# Swapping residues in an antibody against HypC

The target is HypC, a hydrogenase expression/formation protein from Alphaproteobacteria: MCMGIPMKVREVGFGYAVCDDRGAERIIDTMLVGEVKQDDWLLVFIDAAREVIAEEDALKIRDALKAVQLAMIGDGNLDHLFADLTNVAPAQSDK

The starting design is an antibody Fv: VH: QVQLQQPGAELVKPGASVKLSCKASGYIFITYYMNWVKQRPGQGLEWIGNIAPRNGRTNYNEKFKRKATLTVDTSSSTAYMQLSSLTSDDSAVYYCVRFDLLRSGRSYWGQGTLVTVSA VL: DIVMTQAAPSVSVTPGESVSISCRSSKSLVISVGEIMLYWFLQRPGQSPQLLIYRGSNRVSGVPDRFSGSGSGTAFTLRISRVEAEDVGVYYCLQGAQTPPTFGAGTKLELK

Backbone model:
Amino acid sequence: MCMGIPMKVREVGFGYAVCDDRGAERIIDTMLVGEVKQDDWLLVFIDAAREVIAEEDALKIRDALKAVQLAMIGDGNLDHLFADLTNVAPAQSDK
Amino acid sequence: QVQLQQPGAELVKPGASVKLSCKASGYIFITYYMNWVKQRPGQGLEWIGNIAPRNGRTNYNEKFKRKATLTVDTSSSTAYMQLSSLTSDDSAVYYCVRFDLLRSGRSYWGQGTLVTVSA
Amino acid sequence: DIVMTQAAPSVSVTPGESVSISCRSSKSLVISVGEIMLYWFLQRPGQSPQLLIYRGSNRVSGVPDRFSGSGSGTAFTLRISRVEAEDVGVYYCLQGAQTPPTFGAGTKLELK
Repeated sequence: MCMGIPMKVREVGFGYAVCDDRGAERIIDTMLVGEVKQDDWLLVFIDAAREVIAEEDALKIRDALKAVQLAMIGDGNLDHLFADLTNVAPAQSDK
Repeated sequence: QVQLQQPGAELVKPGASVKLSCKASGYIFITYYMNWVKQRPGQGLEWIGNIAPRNGRTNYNEKFKRKATLTVDTSSSTAYMQLSSLTSDDSAVYYCVRFDLLRSGRSYWGQGTLVTVSA
Repeated sequence: DIVMTQAAPSVSVTPGESVSISCRSSKSLVISVGEIMLYWFLQRPGQSPQLLIYRGSNRVSGVPDRFSGSGSGTAFTLRISRVEAEDVGVYYCLQGAQTPPTFGAGTKLELK
């Protein structure tokens, strides 16, 4: 099961965007989302954007993904993770 | 199998409008943009614009913004292009096209509709 | 808009020999991740265009390996080796680096 990854748009072309994926640039299919602009945030599933999301929501999702990753590897930073888990963003509203 | 079905020809008078159809089958219509391309003899190919069938959102080449209007009917999996205020410069073959150029390297073209603008 | 130039309106080739078709763009088609947003289409007589090469040098599934795309930046070449009668038609390059995507004027391949 693949979670959506928030990515920031750096470059836009015909049917694609080049996005920042956690420090690496990736080419993302934009066929399912509407107009995409530089600096938009996209919720990316595998290689395709599913949704344009607000930056605030993108950052919350990114933090939640980091917390899950740290918990999975048994990092000694568990006290920090407990604080983060209690502040995980609420479920996003449907359109 | 993906198919885009277009009528073969339209004969129209200057100053009139025409609405060209493109019926899609063999795939989920709302998951891909439908593109329209103009081909005049000796002038090559020009992208007119596209439409997202899911929400009706359009993107137009500036050259065609006042000439073409793109719509869809999702219940019949049909895309439409209306050309207005026809002149002889509008005489051409018009294709609907589904591009999948990023990952799979595919394009699916209709057979094209020949529009002839003649008094 | 990016202008695509195919300087040769036609080329002639003897069946079984090789030919190259050139395309140039007014701006680089190499995007920031290194991909080349250049495409080659063939339109055979009486048919709709068909895609042969995508993103610079990738052959579409089912396209014979005697077709190859090369080039980078603003200069691109489609090479066709061992030309056959079915290769006759007009070849167009297309850029997808910017909207609107734009085509070259085409190069007609003829047999001698």

The site combines strand residues, including Y16, V18 and I27, with loop residues F14, D47 and the stretch from T30 to E35. Hydrophobic side chains lie among acidic ones such as E11, E25 and D29.

The prefixes H: and L: mark the antibody's heavy and light chains, and unprefixed residues belong to the target. Numbering runs sequentially along each chain. Every structure here is computed, as is every verdict on whether binding rises, falls or holds; nothing is measured. Each trial is compared with the working design, the best found so far, which at first is the starting design.

## Trial 1: H:F99V

What happens when H:F99 in CDR-H3 shrinks to valine?

The variant is about as good a predicted binder, and the working design stays. The phenylalanine rests against F14, whereas valine makes no steady contact. Elsewhere, H:R57 gains a hydrogen bond to the V33 backbone. That gain may offset the loss, or the other residues around F14 may be enough.

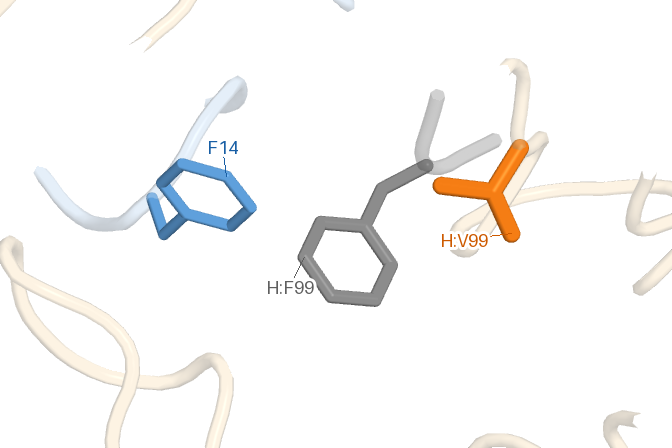
H:F99V beside F14, with the old side chain gray, the new one orange and the target's residues blue. Here and below, any dashes link polar atoms that lie close in one sampled model; the text follows the consensus of the predictions, so the two can differ.

## Trial 2: L:G96Y

How does tyrosine fare in place of L:G96 in CDR-L3?

It gives a far poorer predicted binder and is dropped. The glycine forms a backbone-to-backbone hydrogen bond with F14, while the variant cannot be placed on the target with confidence. Such a bond brings the two main chains close together, plausibly leaving too little room for a large, rigid ring.

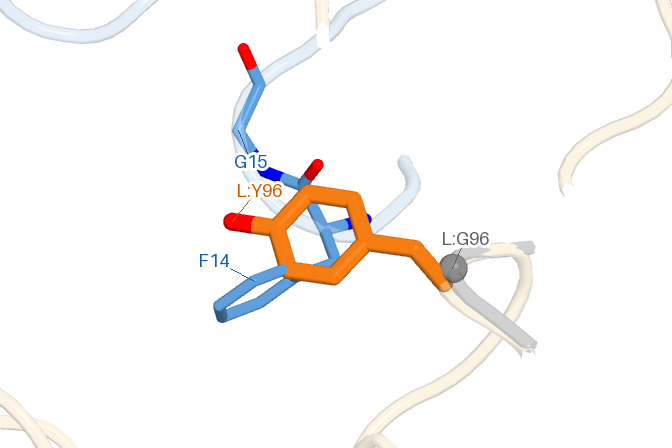
L:G96Y overlaid on the working design's pose, near F14 and G15.

## Trial 3: H:I28N and H:T31F

What comes of placing asparagine and phenylalanine in CDR-H1?

Predicted binding is essentially unchanged, so neither swap is kept. H:28 has no steady contact as either residue. H:T31 only grazes L32, and phenylalanine packs against it. The pairing is chemically reasonable, but this added hydrophobic contact brings no evident benefit.

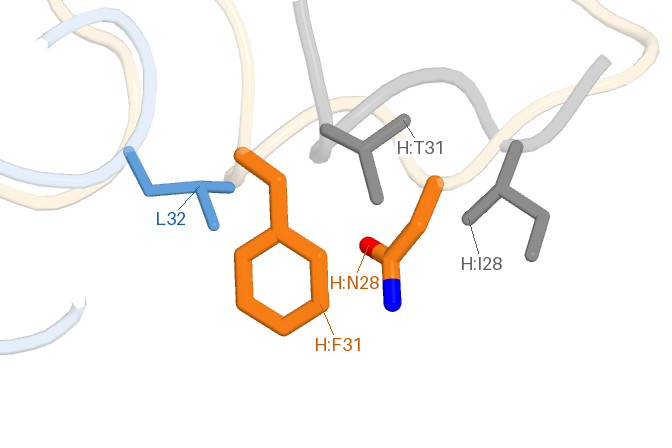
H:T31F and H:I28N, shown with L32.

## Trial 4: H:Y32V and L:G96Y

What if valine at H:32 in CDR-H1 accompanies tyrosine at L:96?

This is a far poorer predicted binder, and both swaps are discarded. The original residues pack on M31 and bond to the F14 backbone, respectively, but the variant has no dependable pose. Since L:G96Y does comparable damage alone, we learn little about H:Y32V beyond its failure to compensate.

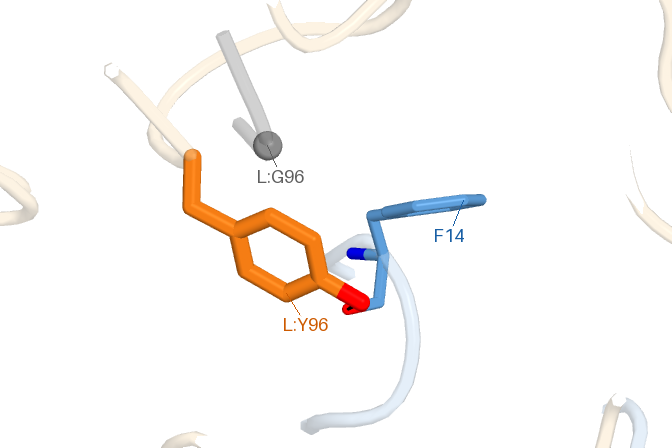
L:G96Y next to F14.

## Trial 5: H:L102M and L:S32Y

How does the design respond to methionine in CDR-H3 and tyrosine in CDR-L1?

It becomes a poorer predicted binder, so the pair is set aside. H:L102 lies against Y16, I27 and D29, and methionine retains only the first two. L:S32 hydrogen-bonds to E11 through both backbone and side chain; tyrosine gives up those bonds and leans on E25. Losing well-placed donors to a carboxylate is a likely cost, though either swap could be responsible.

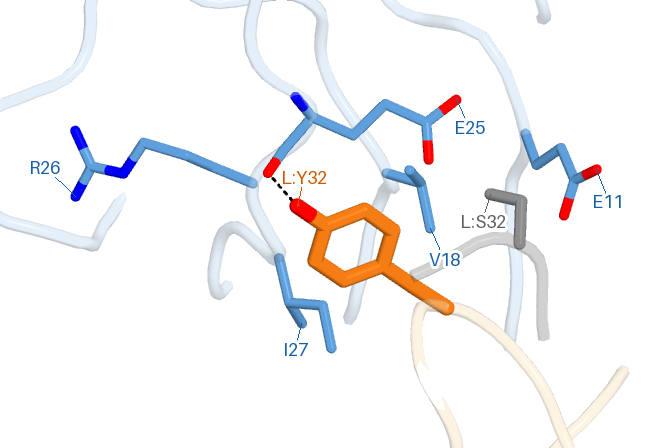
L:S32Y among E11, V18, E25 and I27.

## Trial 6: L:A97Y and L:P101Y

What do two tyrosines do in CDR-L3?

They make a far poorer predicted binder and are not kept. The L:A97 backbone hydrogen-bonds to Y16, and L:P101 sits against F14. With both enlarged, no reliable pose emerges. Crowding is plausible, as is a change in loop shape on losing proline, but the two swaps cannot be separated.

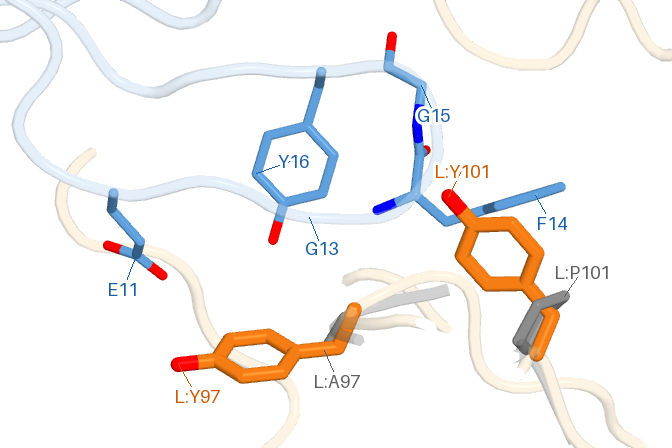
L:A97Y and L:P101Y overlaid on the working design's pose, near G13, F14 and Y16.

## Trial 7: L:I31Y and L:Q98F

Suppose the aromatic rings go at L:31 in CDR-L1 and L:98 in CDR-L3. What follows?

The result is a far poorer predicted binder, and the working design stands. L:I31 packs against Y16, while L:Q98 just brushes F14. The variant's placement is too uncertain to read new contacts from. A ring may fit badly where the compact isoleucine meets Y16, although L:Q98F could also be at fault.

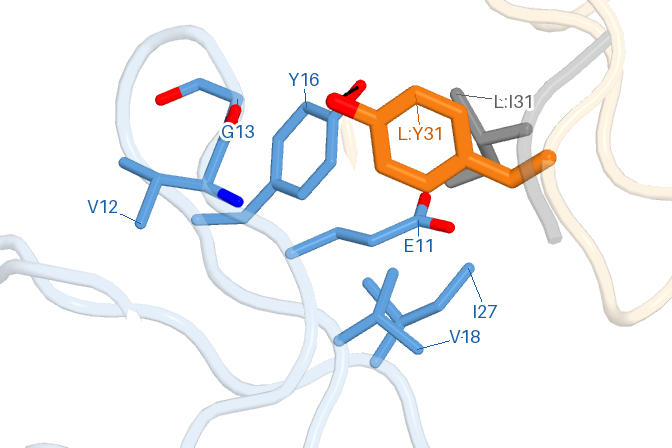
L:I31Y with E11, Y16, V18 and I27.

## Trial 8: H:L101V and L:Q98Y

What is the effect of valine in CDR-H3 together with tyrosine in CDR-L3?

The pair yields a poorer predicted binder and is dropped. H:L101 reaches F14, but the shorter valine has no steady contact. Tyrosine at L:98 touches F14 as faintly as glutamine does, and the backbone bond between L:G96 and F14 disappears. A looser hold on F14 from both chains probably explains the decline.

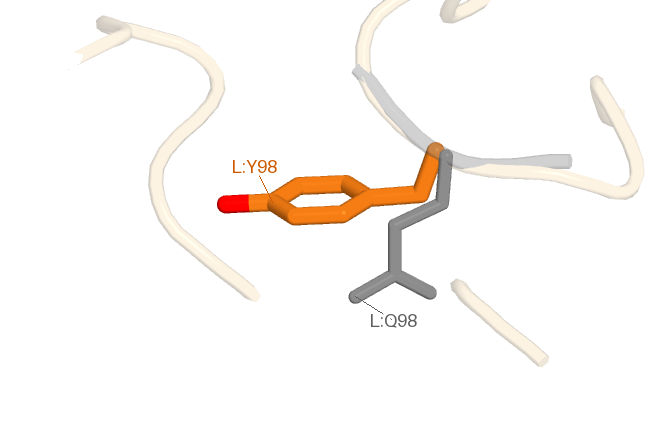
L:Q98Y, with no target residue close enough to be drawn.

## Trial 9: L:V33E

How does glutamate do in place of L:V33 in CDR-L1?

This single swap makes a poorer predicted binder, so valine stays. Valine nestles against V18, E25 and I27, whereas glutamate keeps only a glancing contact with E25. A carboxylate is an awkward partner for two hydrophobic residues and another acid, so lost packing and charge repulsion may both contribute.

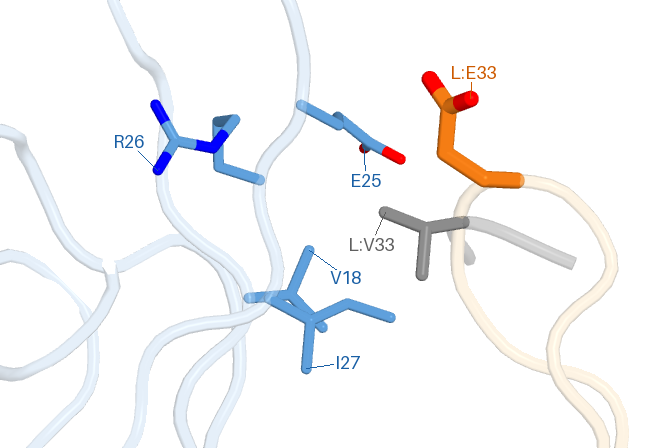
L:V33E near V18, E25 and I27.

## Trial 10: H:F99Y and L:G96L

What happens with tyrosine at H:99 and leucine at L:96, one in each third CDR?

The variant is a comparable predicted binder and is not adopted. Tyrosine meets F14 as phenylalanine does. Leucine preserves the glycine's backbone bond to F14 and adds packing against it. L:96 therefore need not be glycine, at least in this pairing. The trouble with L:G96Y seems to lie in the ring's size or shape.

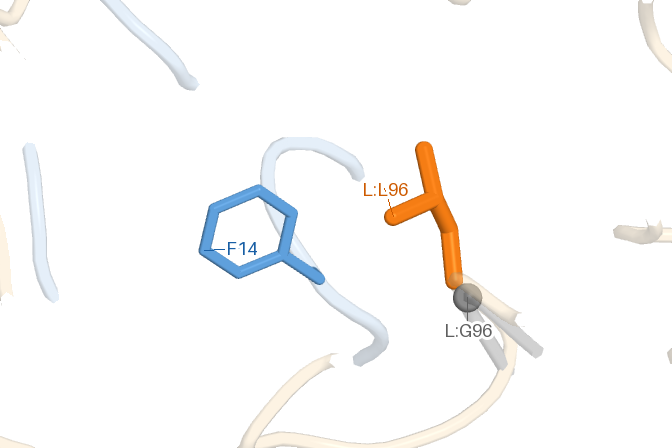
L:G96L beside F14.

## Trial 11: H:R57Q

What does glutamine do in place of H:R57 in CDR-H2?

It leaves an equally good predicted binder, and arginine is retained. Here arginine hardly meets E35. Glutamine packs on G34 and E35 and hydrogen-bonds to both the backbone and side chain of E35. These contacts do not explain the flat result, though new hydrogen bonds often just replace bonds to water.

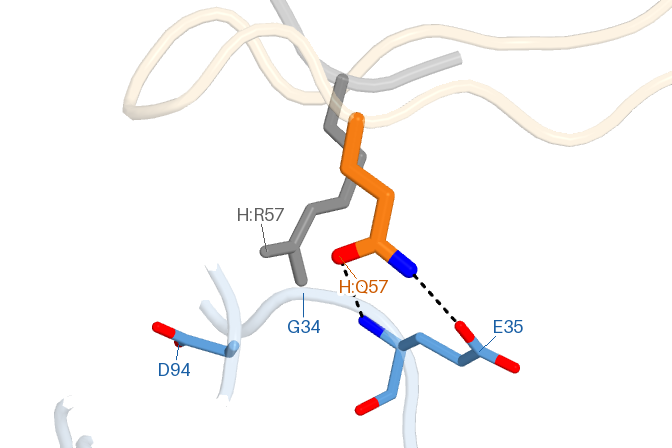
H:R57Q with G34, E35 and D94.

## Trial 12: H:Y33I

How does isoleucine compare with H:Y33 in CDR-H1?

H:Y33I gives a better predicted binder and enters the working design. Tyrosine packs on M31 and hydrogen-bonds to the V33 backbone. Isoleucine gives up that bond, but packs on both M31 and G34, and its main chain bonds to that of M31. The compact hydrophobic side chain seems to let this target loop settle closer.

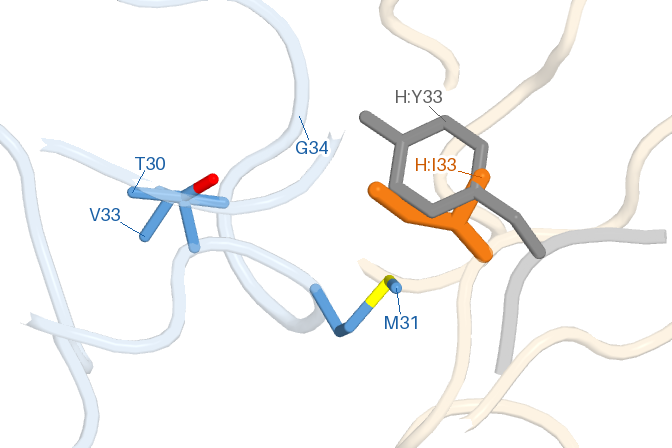
H:Y33I alongside T30, M31, V33 and G34.

## Trial 13: H:T31G and L:P101A

What follows from trimming one residue in CDR-H1 and another in CDR-L3?

The outcome is a better predicted binder, and both swaps are carried forward. Glycine skims M31 as well as the L32 that threonine grazes, and alanine keeps proline's packing on F14.

More changes elsewhere. H:Y32 regains packing on M31, H:R54 forms a salt bridge with E51, and the L:G96 backbone bonds to Y16. H:D100 also loses its close approach to the like-charged D29. The smaller residues may let the interface reseat, but neither can be credited alone.

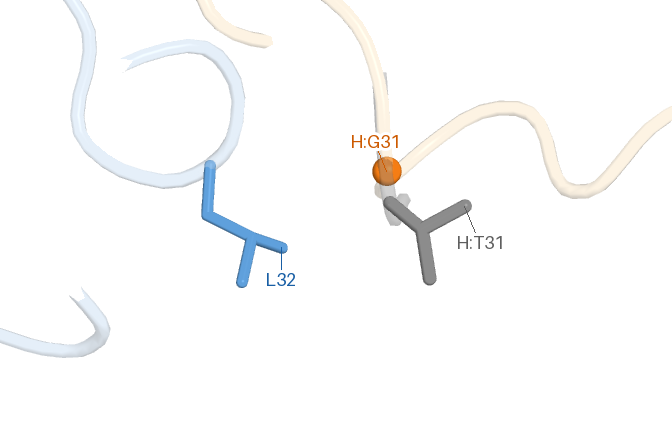
H:T31G near L32.

## Trial 14: H:F99G and L:M37Y

What if H:99 in CDR-H3 becomes glycine while L:37 in CDR-L1 becomes tyrosine?

A far poorer predicted binder results, and neither swap is kept. H:F99 packs on F14 and L:M37 on Y16, but the variant has no trustworthy pose. Valine is tolerated at H:99 in trial 1, so losing the ring seems an incomplete explanation. Glycine may loosen the loop, tyrosine may crowd Y16, or both.

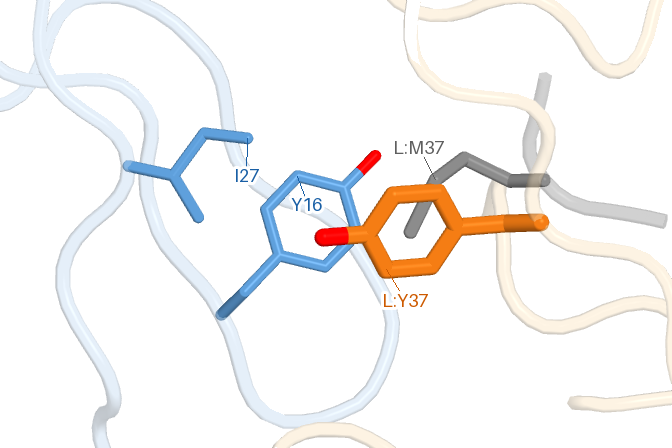
L:M37Y beside Y16 and I27.

## Trial 15: L:T99S and L:P100T

How do serine and threonine fare at these adjacent CDR-L3 positions?

Together they make a better predicted binder, which becomes the working design. L:T99 lightly touches G13 and F14, and serine extends that to V12 and E35. L:P100 has no steady contact, while threonine brushes F14.

The clearest gain is next door, where L:Q98 forms a backbone-to-backbone hydrogen bond with F14. Removing a branch and a proline ring may free the loop to align with the target's main chain, though each swap's share is unknown.

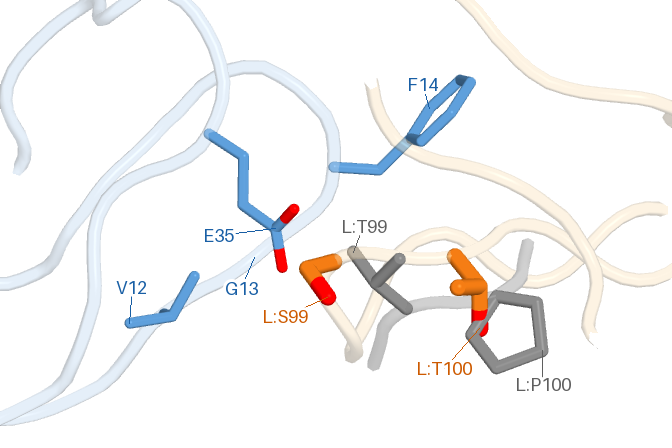
L:T99S and L:P100T with V12, G13, F14 and E35.

## Trial 16: H:R57K and H:R106G

What happens when one arginine becomes lysine in CDR-H2 and another becomes glycine in CDR-H3?

The variant is neither a better nor a poorer predicted binder, so both arginines stay. In the working design, H:R57 now packs on E35 and bonds to the backbones of V33 and E35. Lysine keeps all but the V33 bond, and H:106 has no steady contact either way. L:S99 gains packing and a hydrogen bond with E35, while H:R103 loses its salt bridge with D47. These changes may roughly cancel.

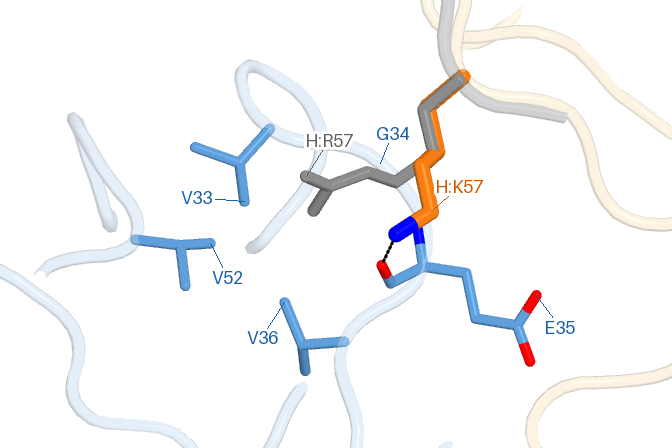
H:R57K near V33, G34 and E35.

## Trial 17: H:R57K and H:S104R

What if the same lysine is paired with a new arginine in CDR-H3?

Again the variant is a similar predicted binder, and the working design holds. Lysine once more keeps the E35 contacts and loses the V33 bond. Neither serine nor arginine at H:104 steadily engages the target. Even on an acidic site, added positive charge appears to offer little without a partner.

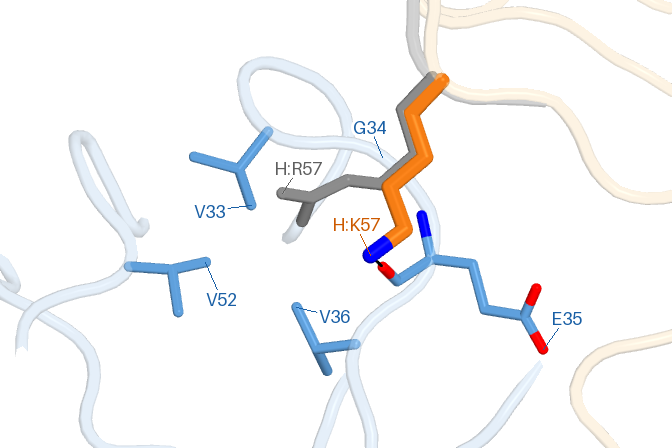
H:R57K shown with V33, G34 and E35.

## Trial 18: H:I33R

How does arginine compare with isoleucine at H:33 in CDR-H1?

Arginine makes a poorer predicted binder and is not kept. Isoleucine packs on M31 and G34. Arginine retains the M31 packing and hydrogen-bonds to the T30 side chain and the backbones of T30 and G34. However, H:N55 loses its bond to the V33 backbone, and H:N59 its packing on E35. The long, charged side chain seems to gain its bonds at the expense of CDR-H2's fit.

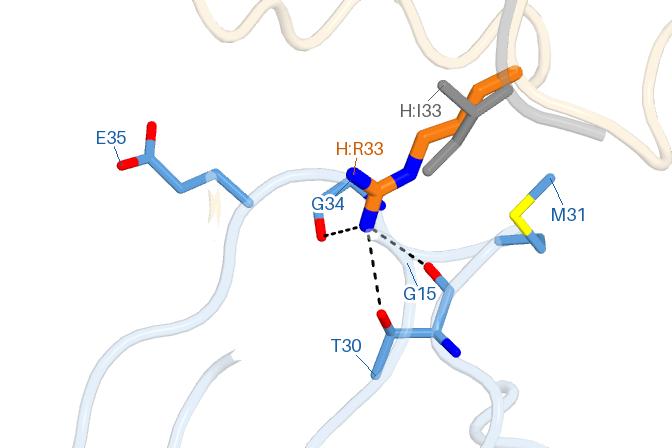
H:I33R among T30, M31, G34 and E35.

## What this target wants from a binder

The best design comes from trial 15 and carries H:T31G, H:Y33I, L:T99S, L:P100T and L:P101A. It is a far better predicted binder than the start, with a confidently modelled interface.

Its sequence is: VH: QVQLQQPGAELVKPGASVKLSCKASGYIFIGYIMNWVKQRPGQGLEWIGNIAPRNGRTNYNEKFKRKATLTVDTSSSTAYMQLSSLTSDDSAVYYCVRFDLLRSGRSYWGQGTLVTVSA VL: DIVMTQAAPSVSVTPGESVSISCRSSKSLVISVGEIMLYWFLQRPGQSPQLLIYRGSNRVSGVPDRFSGSGSGTAFTLRISRVEAEDVGVYYCLQGAQSTATFGAGTKLELK

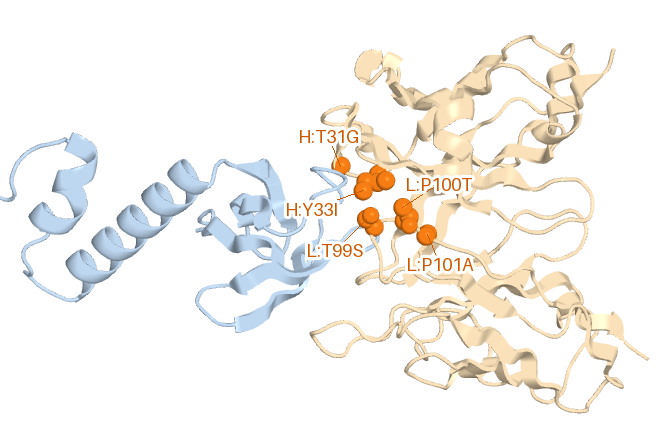
The final complex, with the target pale blue, the binder pale orange and side chains that differ from the start as orange spheres.

The predictions favor a hydrophobic cradle for F14, formed by H:W47, H:F99, H:L101 and L:A101, with backbone bonds from L:G96 and L:Q98. H:99 tolerates valine or tyrosine, while CDR-L3 does best with small residues at L:99 to L:101. Around Y16, V18 and I27, they favor the aliphatic set of L:I31, L:V33, L:M37 and H:L102, with L:S32 donating hydrogen bonds to E11 and E25.

At the M31 loop, compact isoleucine is preferred to tyrosine or arginine at H:33, beside H:Y32 and H:G31. Polar H:N55, H:R57 and H:N59 meet V33 and E35, with glutamine or lysine also acceptable at H:57. H:R54 reaches L32 and the R50 backbone, and H:R103 pairs with D47.

The predictions disfavor tyrosine at L:96, an acid at L:33 and arginine at H:33. Every variant that adds an aromatic ring to CDR-L1 or CDR-L3 fares worse, although most carry a second swap. Overall, they favor modest side chains that let the loops fit closely over larger ones that simply add contacts.